User: The target is a ubiquitin family protein from Strongyloidea.

Target sequence: MKMKIRVKIMDQTDHPFEVDDQTLLSEFRLQVAERLNIPPERQRMIFAGHVLKTENNTLSACGIRDGHVLHLVERPADMCVSLVFIFLPFCLHEF

Starting nanobody, numbered sequentially along the chain: QVQLQESGGGLVQAGGSLRLSCAASGNISSILSMGWYRQAPGKEREFVAAIYRSGSINYADSVKGRFTISRDNAKNTVYLQMNSLKPEDTAVYYCASHYRSYWGQGTQVTVSS

Co-folded model of the target and the binder:
Amino acid sequence: MKMKIRVKIMDQTDHPFEVDDQTLLSEFRLQVAERLNIPPERQRMIFAGHVLKTENNTLSACGIRDGHVLHLVERPADMCVSLVFIFLPFCLHEF
Amino acid sequence: QVQLQESGGGLVQAGGSLRLSCAASGNISSILSMGWYRQAPGKEREFVAAIYRSGSINYADSVKGRFTISRDNAKNTVYLQMNSLKPEDTAVYYCASHYRSYWGQGTQVTVSS
Repeated sequence: MKMKIRVKIMDQTDHPFEVDDQTLLSEFRLQVAERLNIPPERQRMIFAGHVLKTENNTLSACGIRDGHVLHLVERPADMCVSLVFIFLPFCLHEF
Repeated sequence: QVQLQESGGGLVQAGGSLRLSCAASGNISSILSMGWYRQAPGKEREFVAAIYRSGSINYADSVKGRFTISRDNAKNTVYLQMNSLKPEDTAVYYCASHYRSYWGQGTQVTVSS
């Protein structure tokens, strides 16, 4: 079933999305990435006081319904750690 | 992990039509999105259209009403039907998967006036 939800970012603008309620969170991040120009790995999405992390859950399984608002905070870019011993860069991915 | 192959580019007169194809292979069960980008000489690569696993579709404003993205799941292929072509649509068209993670080699579209 399609639902209309809003993604609100730091500049207080609302970005409407019309999505199927069975859309995976991982897919929705890709839609947001293209529309808002924020890479999926830098998207901290917050709903009902909780950070959404279960990528294989549907939006409805996360409790999201028609008319709801998701808050989006853009995280800093991933940090890479240089391993001096072998001169290979390693990237530290945040949880 | 995912290989993408574009086809269908060519030379066409303004007002004409072309249909681009992007065939996916490899780990196709993991694909959440497929889309099209284009790059004209001396310009940055720009978004054209995307179709998502759920069936959602997104178009750039410059192509809305003229271009149509579609998918054939049996062939793991995404199509871009380009109608009412303009010289400004001249570019190399690239297929991409997972936002901008996997790219094809590109196919040239040239629209003559």

Reply: All structures and binding effects here are inferred by computation, not measured.

User: What does S54N do to the starting nanobody?

Reply: Predicted binding is much weaker. Ser54, in the binder's CDR2 loop, hydrogen-bonds to Glu27 on a target helix, partly through backbone. The mutant has no reliable modelled pose, so the cause is an inference: asparagine is also polar, but may be too long to preserve that geometry.

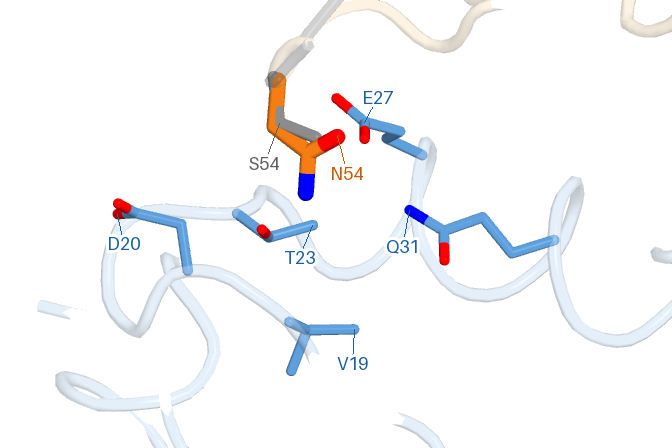
S54N overlaid on the template pose near target Thr23, Glu27 and Gln31, with the old side chain gray, the new one orange and target residues blue. The close-ups each come from a single predicted structure, whose polar contacts are dashed; the text follows the consensus of the predictions, so the two can differ.

User: How about an aromatic residue there, with S54Y?

Reply: The calculation strongly disfavors it. Tyrosine keeps a hydroxyl, but holds it at the far end of a bulky ring, probably beyond where serine meets target Glu27. No convincing complex emerges, and the starting nanobody remains the template, the design that receives each new mutation.

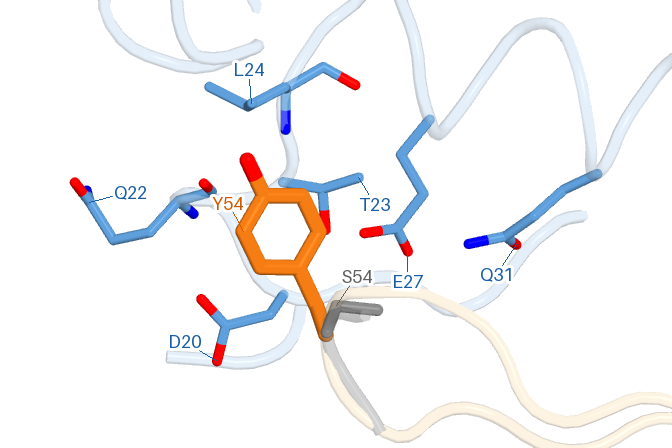
S54Y overlaid on the template pose near target Thr23, Leu24 and Glu27.

User: What happens with N58F+Y99N?

Reply: The pair is predicted to be very harmful. In the template, binder Asn58 rests against target Arg35, while Tyr99 in CDR3 covers target Ala33, Glu34 and Pro40. The design gives up both a polar neighbor for arginine and a broad packing ring. Its pose is uncertain, and either change could be responsible.

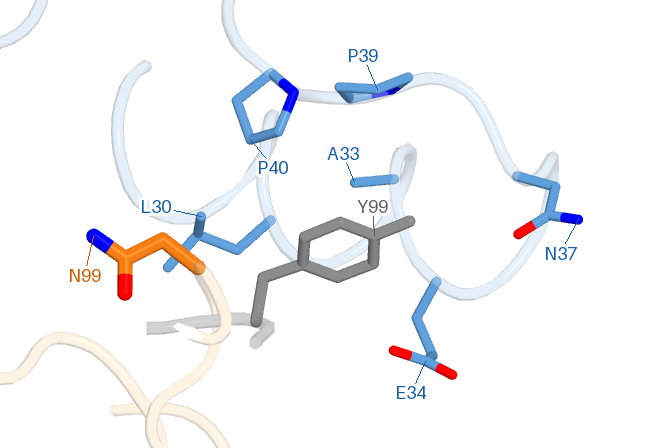
Y99N superimposed on the template beside target Ala33, Glu34 and Pro40.

User: And Y52V?

Reply: It underperforms badly in silico. Binder Tyr52 lies across Glu27, Leu30 and Gln31 of the target helix. Valine is hydrophobic but probably too short to span neighboring helical turns, although there is no dependable pose to confirm this.

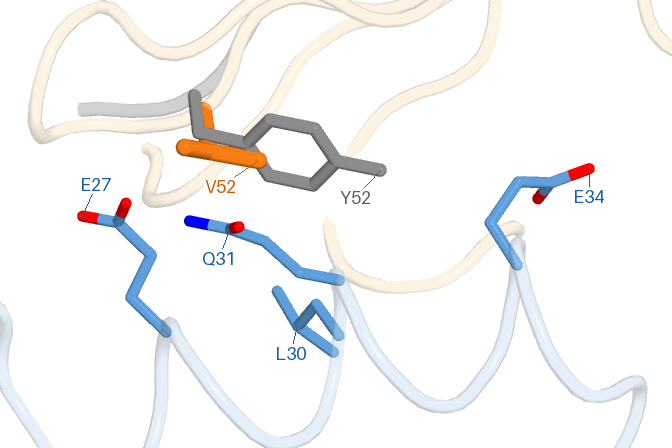
Y52V overlaid on the template pose facing target Glu27, Leu30, Gln31 and Glu34.

User: How does I57L+N58L fare?

Reply: It is predicted to destabilize the complex greatly, leaving the binding mode unresolved. Binder Ile57 has no lasting contact with the target, whereas Asn58 touches target Arg35. That makes the loss of the polar amide the likelier cause, though this design cannot separate the mutations.

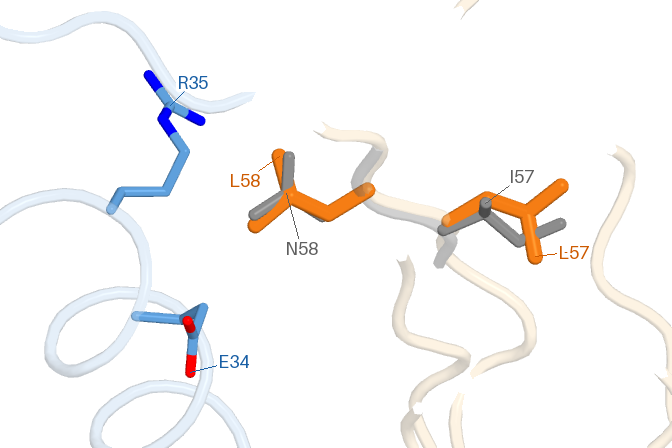
I57L+N58L placed on the template pose near target Glu34 and Arg35.

User: What comes of S33T+S56L?

Reply: Predicted binding is far weaker. Both binder serines sit at the margin of contact, with Ser33 in CDR1 grazing target Leu30 and Ser56 in CDR2 grazing target Glu18 and Gln31. Either replacement might fit its space poorly, but without a trustworthy pose the contacts do not explain the loss.

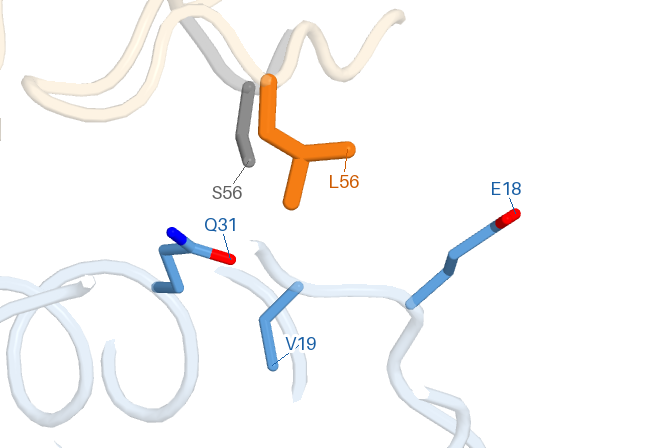
S56L overlaid on the template pose near target Glu18, Val19 and Gln31.

User: S54K puts a positive charge near target Glu27. What is the result?

Reply: The mutation is predicted to be very harmful. Lysine could in principle pair with glutamate, yet no credible pose replaces the one with serine's hydrogen bonds. With asparagine, tyrosine and lysine all disfavored, small size and close hydrogen bonding seem to matter more here than charge.

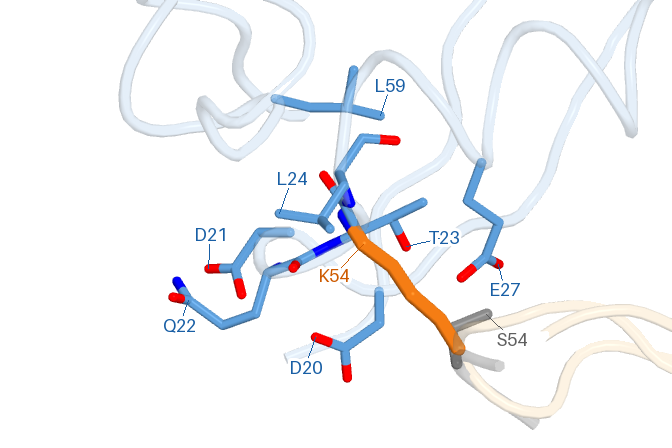
S54K superimposed on the template near target Asp20, Thr23 and Glu27.

User: What about R53T+R100T?

Reply: This design is heavily disfavored by the calculation. Binder Arg53 only brushes target Leu24 and Glu27, but Arg100 forms a salt bridge with target Glu34. Removing both positive charges beside an acidic helix plausibly costs attraction, and the mutant cannot be placed with confidence.

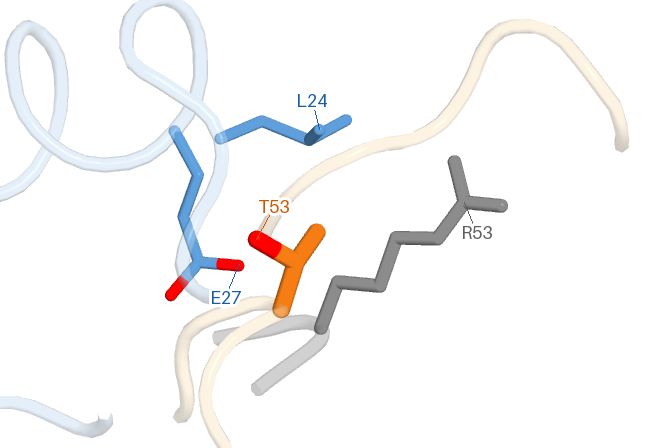
R53T overlaid on the template pose beside target Leu24 and Glu27.

User: And R100T alone?

Reply: It too underperforms by a wide margin in silico, so this mutation suffices for a large loss. No settled pose emerges, presumably because short, neutral threonine cannot replace the salt bridge to target Glu34. The effect of R53T stays unknown.

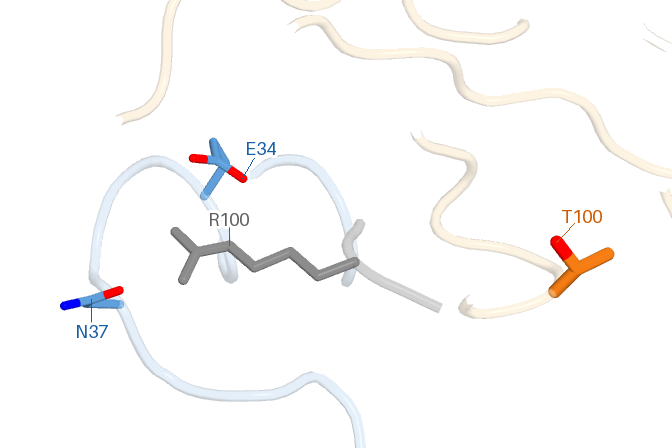
R100T placed on the template pose near target Glu34 and Asn37.

User: What does L32V+Y99K do?

Reply: It is predicted to destabilize the complex severely. Leu32, in the binder's CDR1, nestles against target Ser26, Glu27 and Leu30. Valine shortens that reach, while lysine replaces the flat ring over target Ala33 and Pro40 with a flexible, charged chain. Either could account for the poorly defined pose.

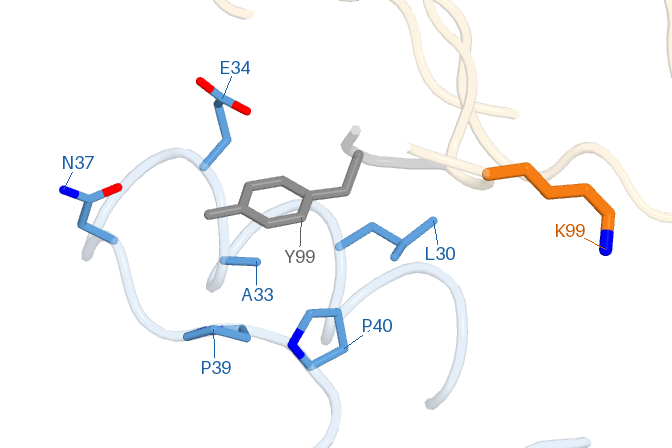
Y99K overlaid on the template pose beside target Ala33, Glu34 and Pro40.

User: How does Y52L compare with the template?

Reply: Predicted binding is much weaker, with no reliable pose. Leucine reaches farther than valine, yet both lose heavily. Hydrophobicity alone therefore seems insufficient against target Glu27, Leu30 and Gln31, where tyrosine's ring, its hydroxyl or both may be needed.

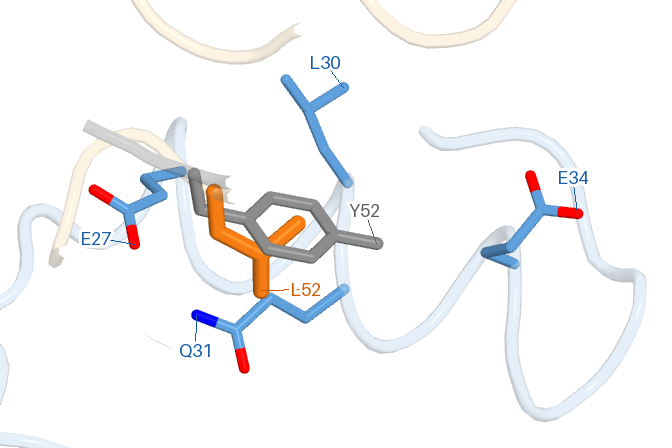
Y52L superimposed on the template facing target Glu27, Leu30, Gln31 and Glu34.

User: What about L32Y+Y99N?

Reply: The calculation strongly disfavors it. The binder gains a ring where leucine fits against target Ser26, Glu27 and Leu30, and loses the one over target Ala33 and Pro40. The new contacts cannot be resolved. Y99N recurs in losing designs, but always with a partner, so its share is unclear.

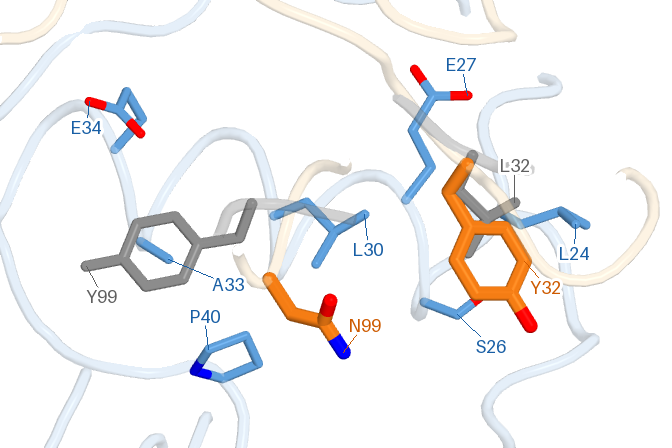
L32Y+Y99N overlaid on the template pose along target Ser26, Glu27, Leu30, Ala33 and Pro40.

User: And S33F+R53N?

Reply: Together they are predicted to be very harmful. Binder Ser33 and Arg53 make only glancing contacts, the former with target Leu30 and the latter with target Leu24 and Glu27. Crowding by phenylalanine or loss of charge is conceivable, but the pose is too uncertain to say.

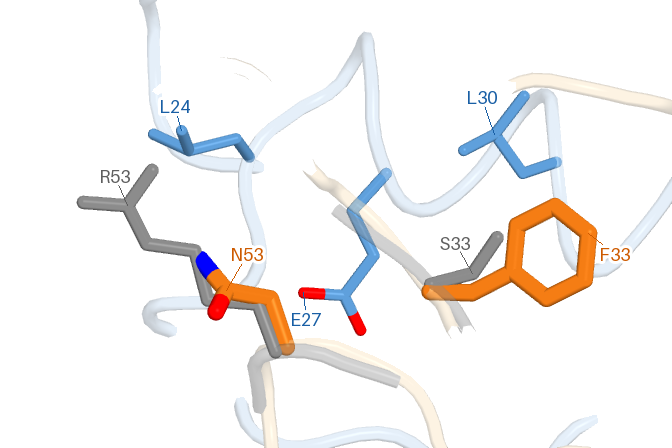
S33F+R53N placed on the template pose near target Leu24, Glu27 and Leu30.

User: What happens with L32S?

Reply: It underperforms sharply in silico. Leucine sits against target Ser26, Glu27 and Leu30, whereas the modelled serine only skims Leu30. As a single mutation, this suggests that nonpolar bulk at binder position 32 is an important part of the interface.

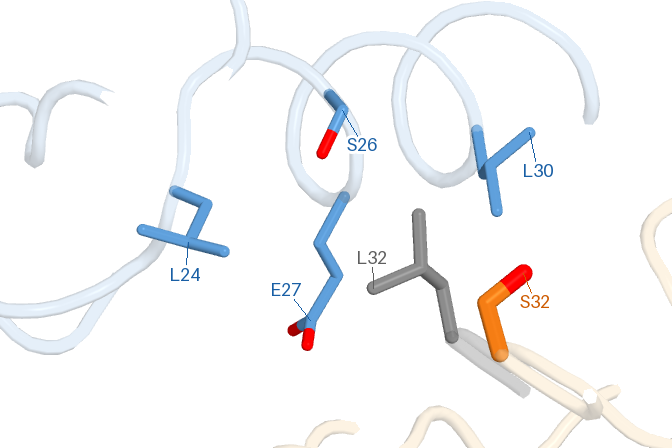
L32S beside target Leu24, Ser26, Glu27 and Leu30.

User: How does N58S+R100I do?

Reply: Predicted binding is far weaker, and no clear pose forms. Isoleucine cannot make the salt bridge to target Glu34, echoing R100T, and serine offers less surface to target Arg35. Both may contribute. The starting nanobody is still the template.

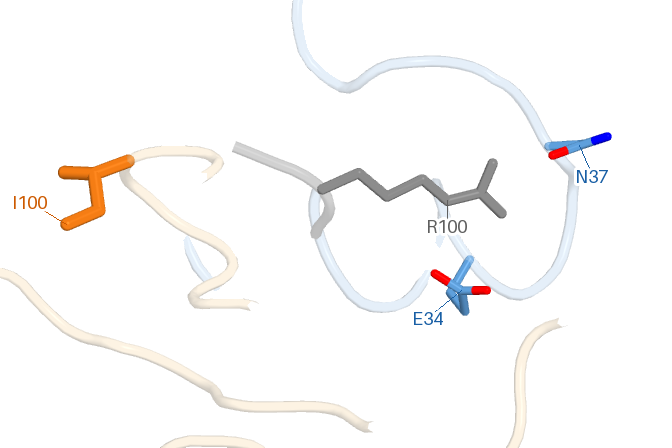
R100I overlaid on the template pose near target Glu34 and Asn37.

User: What does S56T do?

Reply: It is predicted to be helpful and becomes the new template. Where serine only grazes target Glu18 and Gln31, threonine settles against Gln31, probably because it adds a methyl group while keeping the hydroxyl. Elsewhere, binder Tyr99 gains a hydrogen bond to target Asn37 and contact with Pro39, so some benefit may come from a subtle reseating of the nanobody.

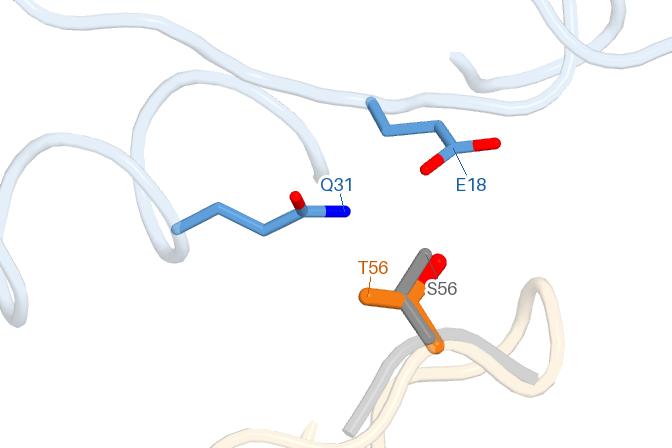
S56T beside target Glu18 and Gln31.

User: On that template, what is the effect of Y99F?

Reply: Predicted binding is weaker, so Tyr99 stays. Phenylalanine preserves the packing against target Ala33, Glu34, Pro39 and Pro40, but the hydrogen bond to Asn37 disappears. The ring appears to supply the fit, with the hydroxyl adding something useful.

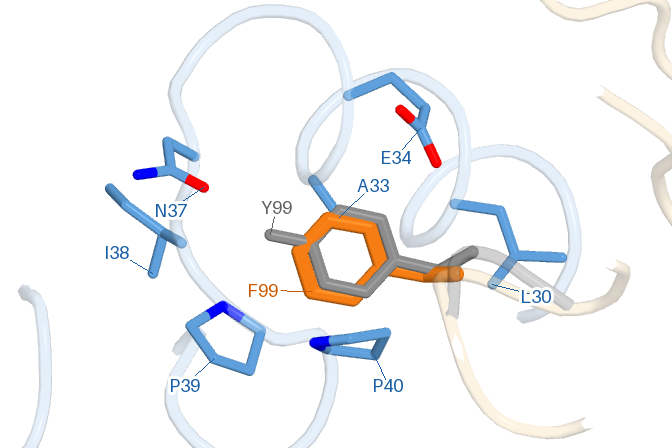
Y99F against target Ala33, Glu34, Asn37, Pro39 and Pro40.

User: What about H98N+S101K?

Reply: This design outperforms the template in silico, and both CDR3 mutations are carried forward. Binder His98 scarcely reaches target Leu30, whereas the smaller Asn98 lies against it. Position 101 has no persistent target contact as serine or lysine. Better packing or longer-range attraction to the target's acidic residues could contribute, but neither mutation is isolated.

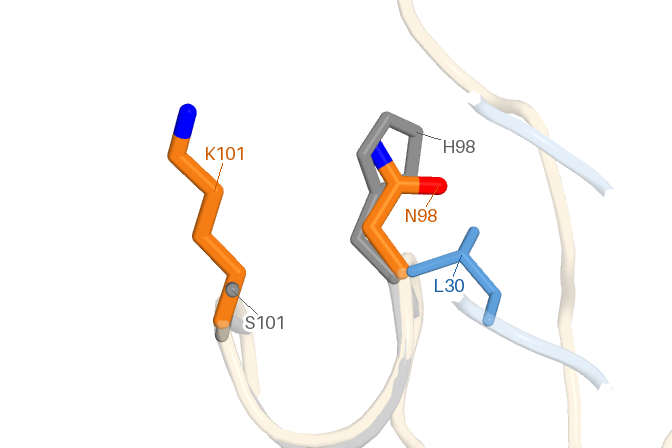
H98N+S101K shown with target Leu30.

User: And I57L by itself?

Reply: It is predicted to be harmless but brings no clear gain, so the template is unchanged. Neither isoleucine nor leucine keeps contact with the target. This points toward N58L as the trouble in I57L+N58L, although that pair sits on a different template.

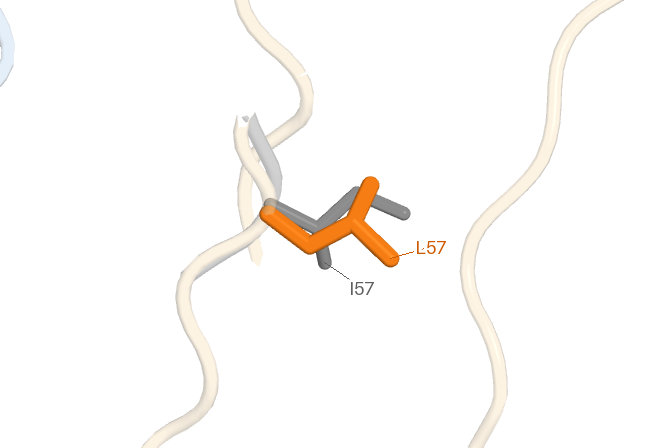
I57L on the binder, with no target residue near enough to be drawn.

User: Which design is best overall, and what does this target want from a binder?

Reply: The best is S56T+H98N+S101K, with much stronger predicted binding than the start and a confidently modelled interface.

Its sequence: QVQLQESGGGLVQAGGSLRLSCAASGNISSILSMGWYRQAPGKEREFVAAIYRSGTINYADSVKGRFTISRDNAKNTVYLQMNSLKPEDTAVYYCASNYRKYWGQGTQVTVSS

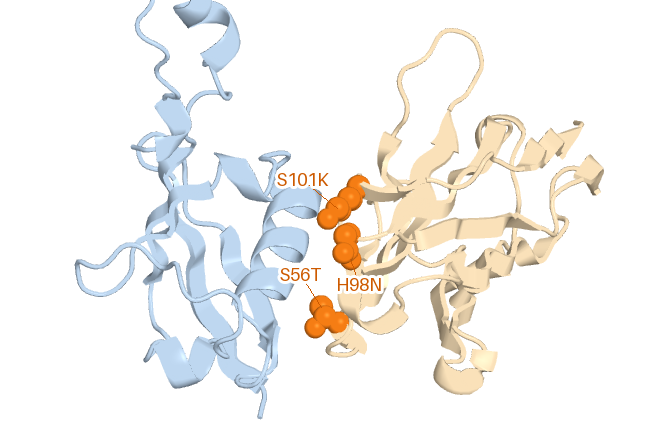
The whole final complex, with the target pale blue, the binder pale orange and the side chains changed by S56T+H98N+S101K as orange spheres.

The predictions favor a binder that covers the target helix from Ser26 to Arg35 with substantial packing side chains. Binder Leu32 meets target Ser26 and Leu30, Tyr52 spans target Glu27, Leu30 and Gln31, and Tyr99 covers target Ala33, Glu34, Pro39 and Pro40. Compact polar residues fill in around them: Thr56 at target Gln31, Asn58 at target Arg35 and Asn98 at target Leu30.

The target's glutamates favor hydrogen-bond partners. Glu27 pairs with the binder's small Ser54, while Glu34 bonds to binder Tyr52 and framework Tyr37 and rests against framework Phe47. The calculations also favor keeping binder Arg100 and the Tyr99 hydroxyl, though their respective bonds to target Glu34 and Asn37 do not show in the final model, leaving their roles less certain.

On the binder, the predictions argue against larger residues at 54, aliphatic replacements at 52, serine at 32, and giving up tyrosine at 99 or arginine at 100. They favor keeping those anchors and making modest changes at lightly touching positions such as 56 and 98.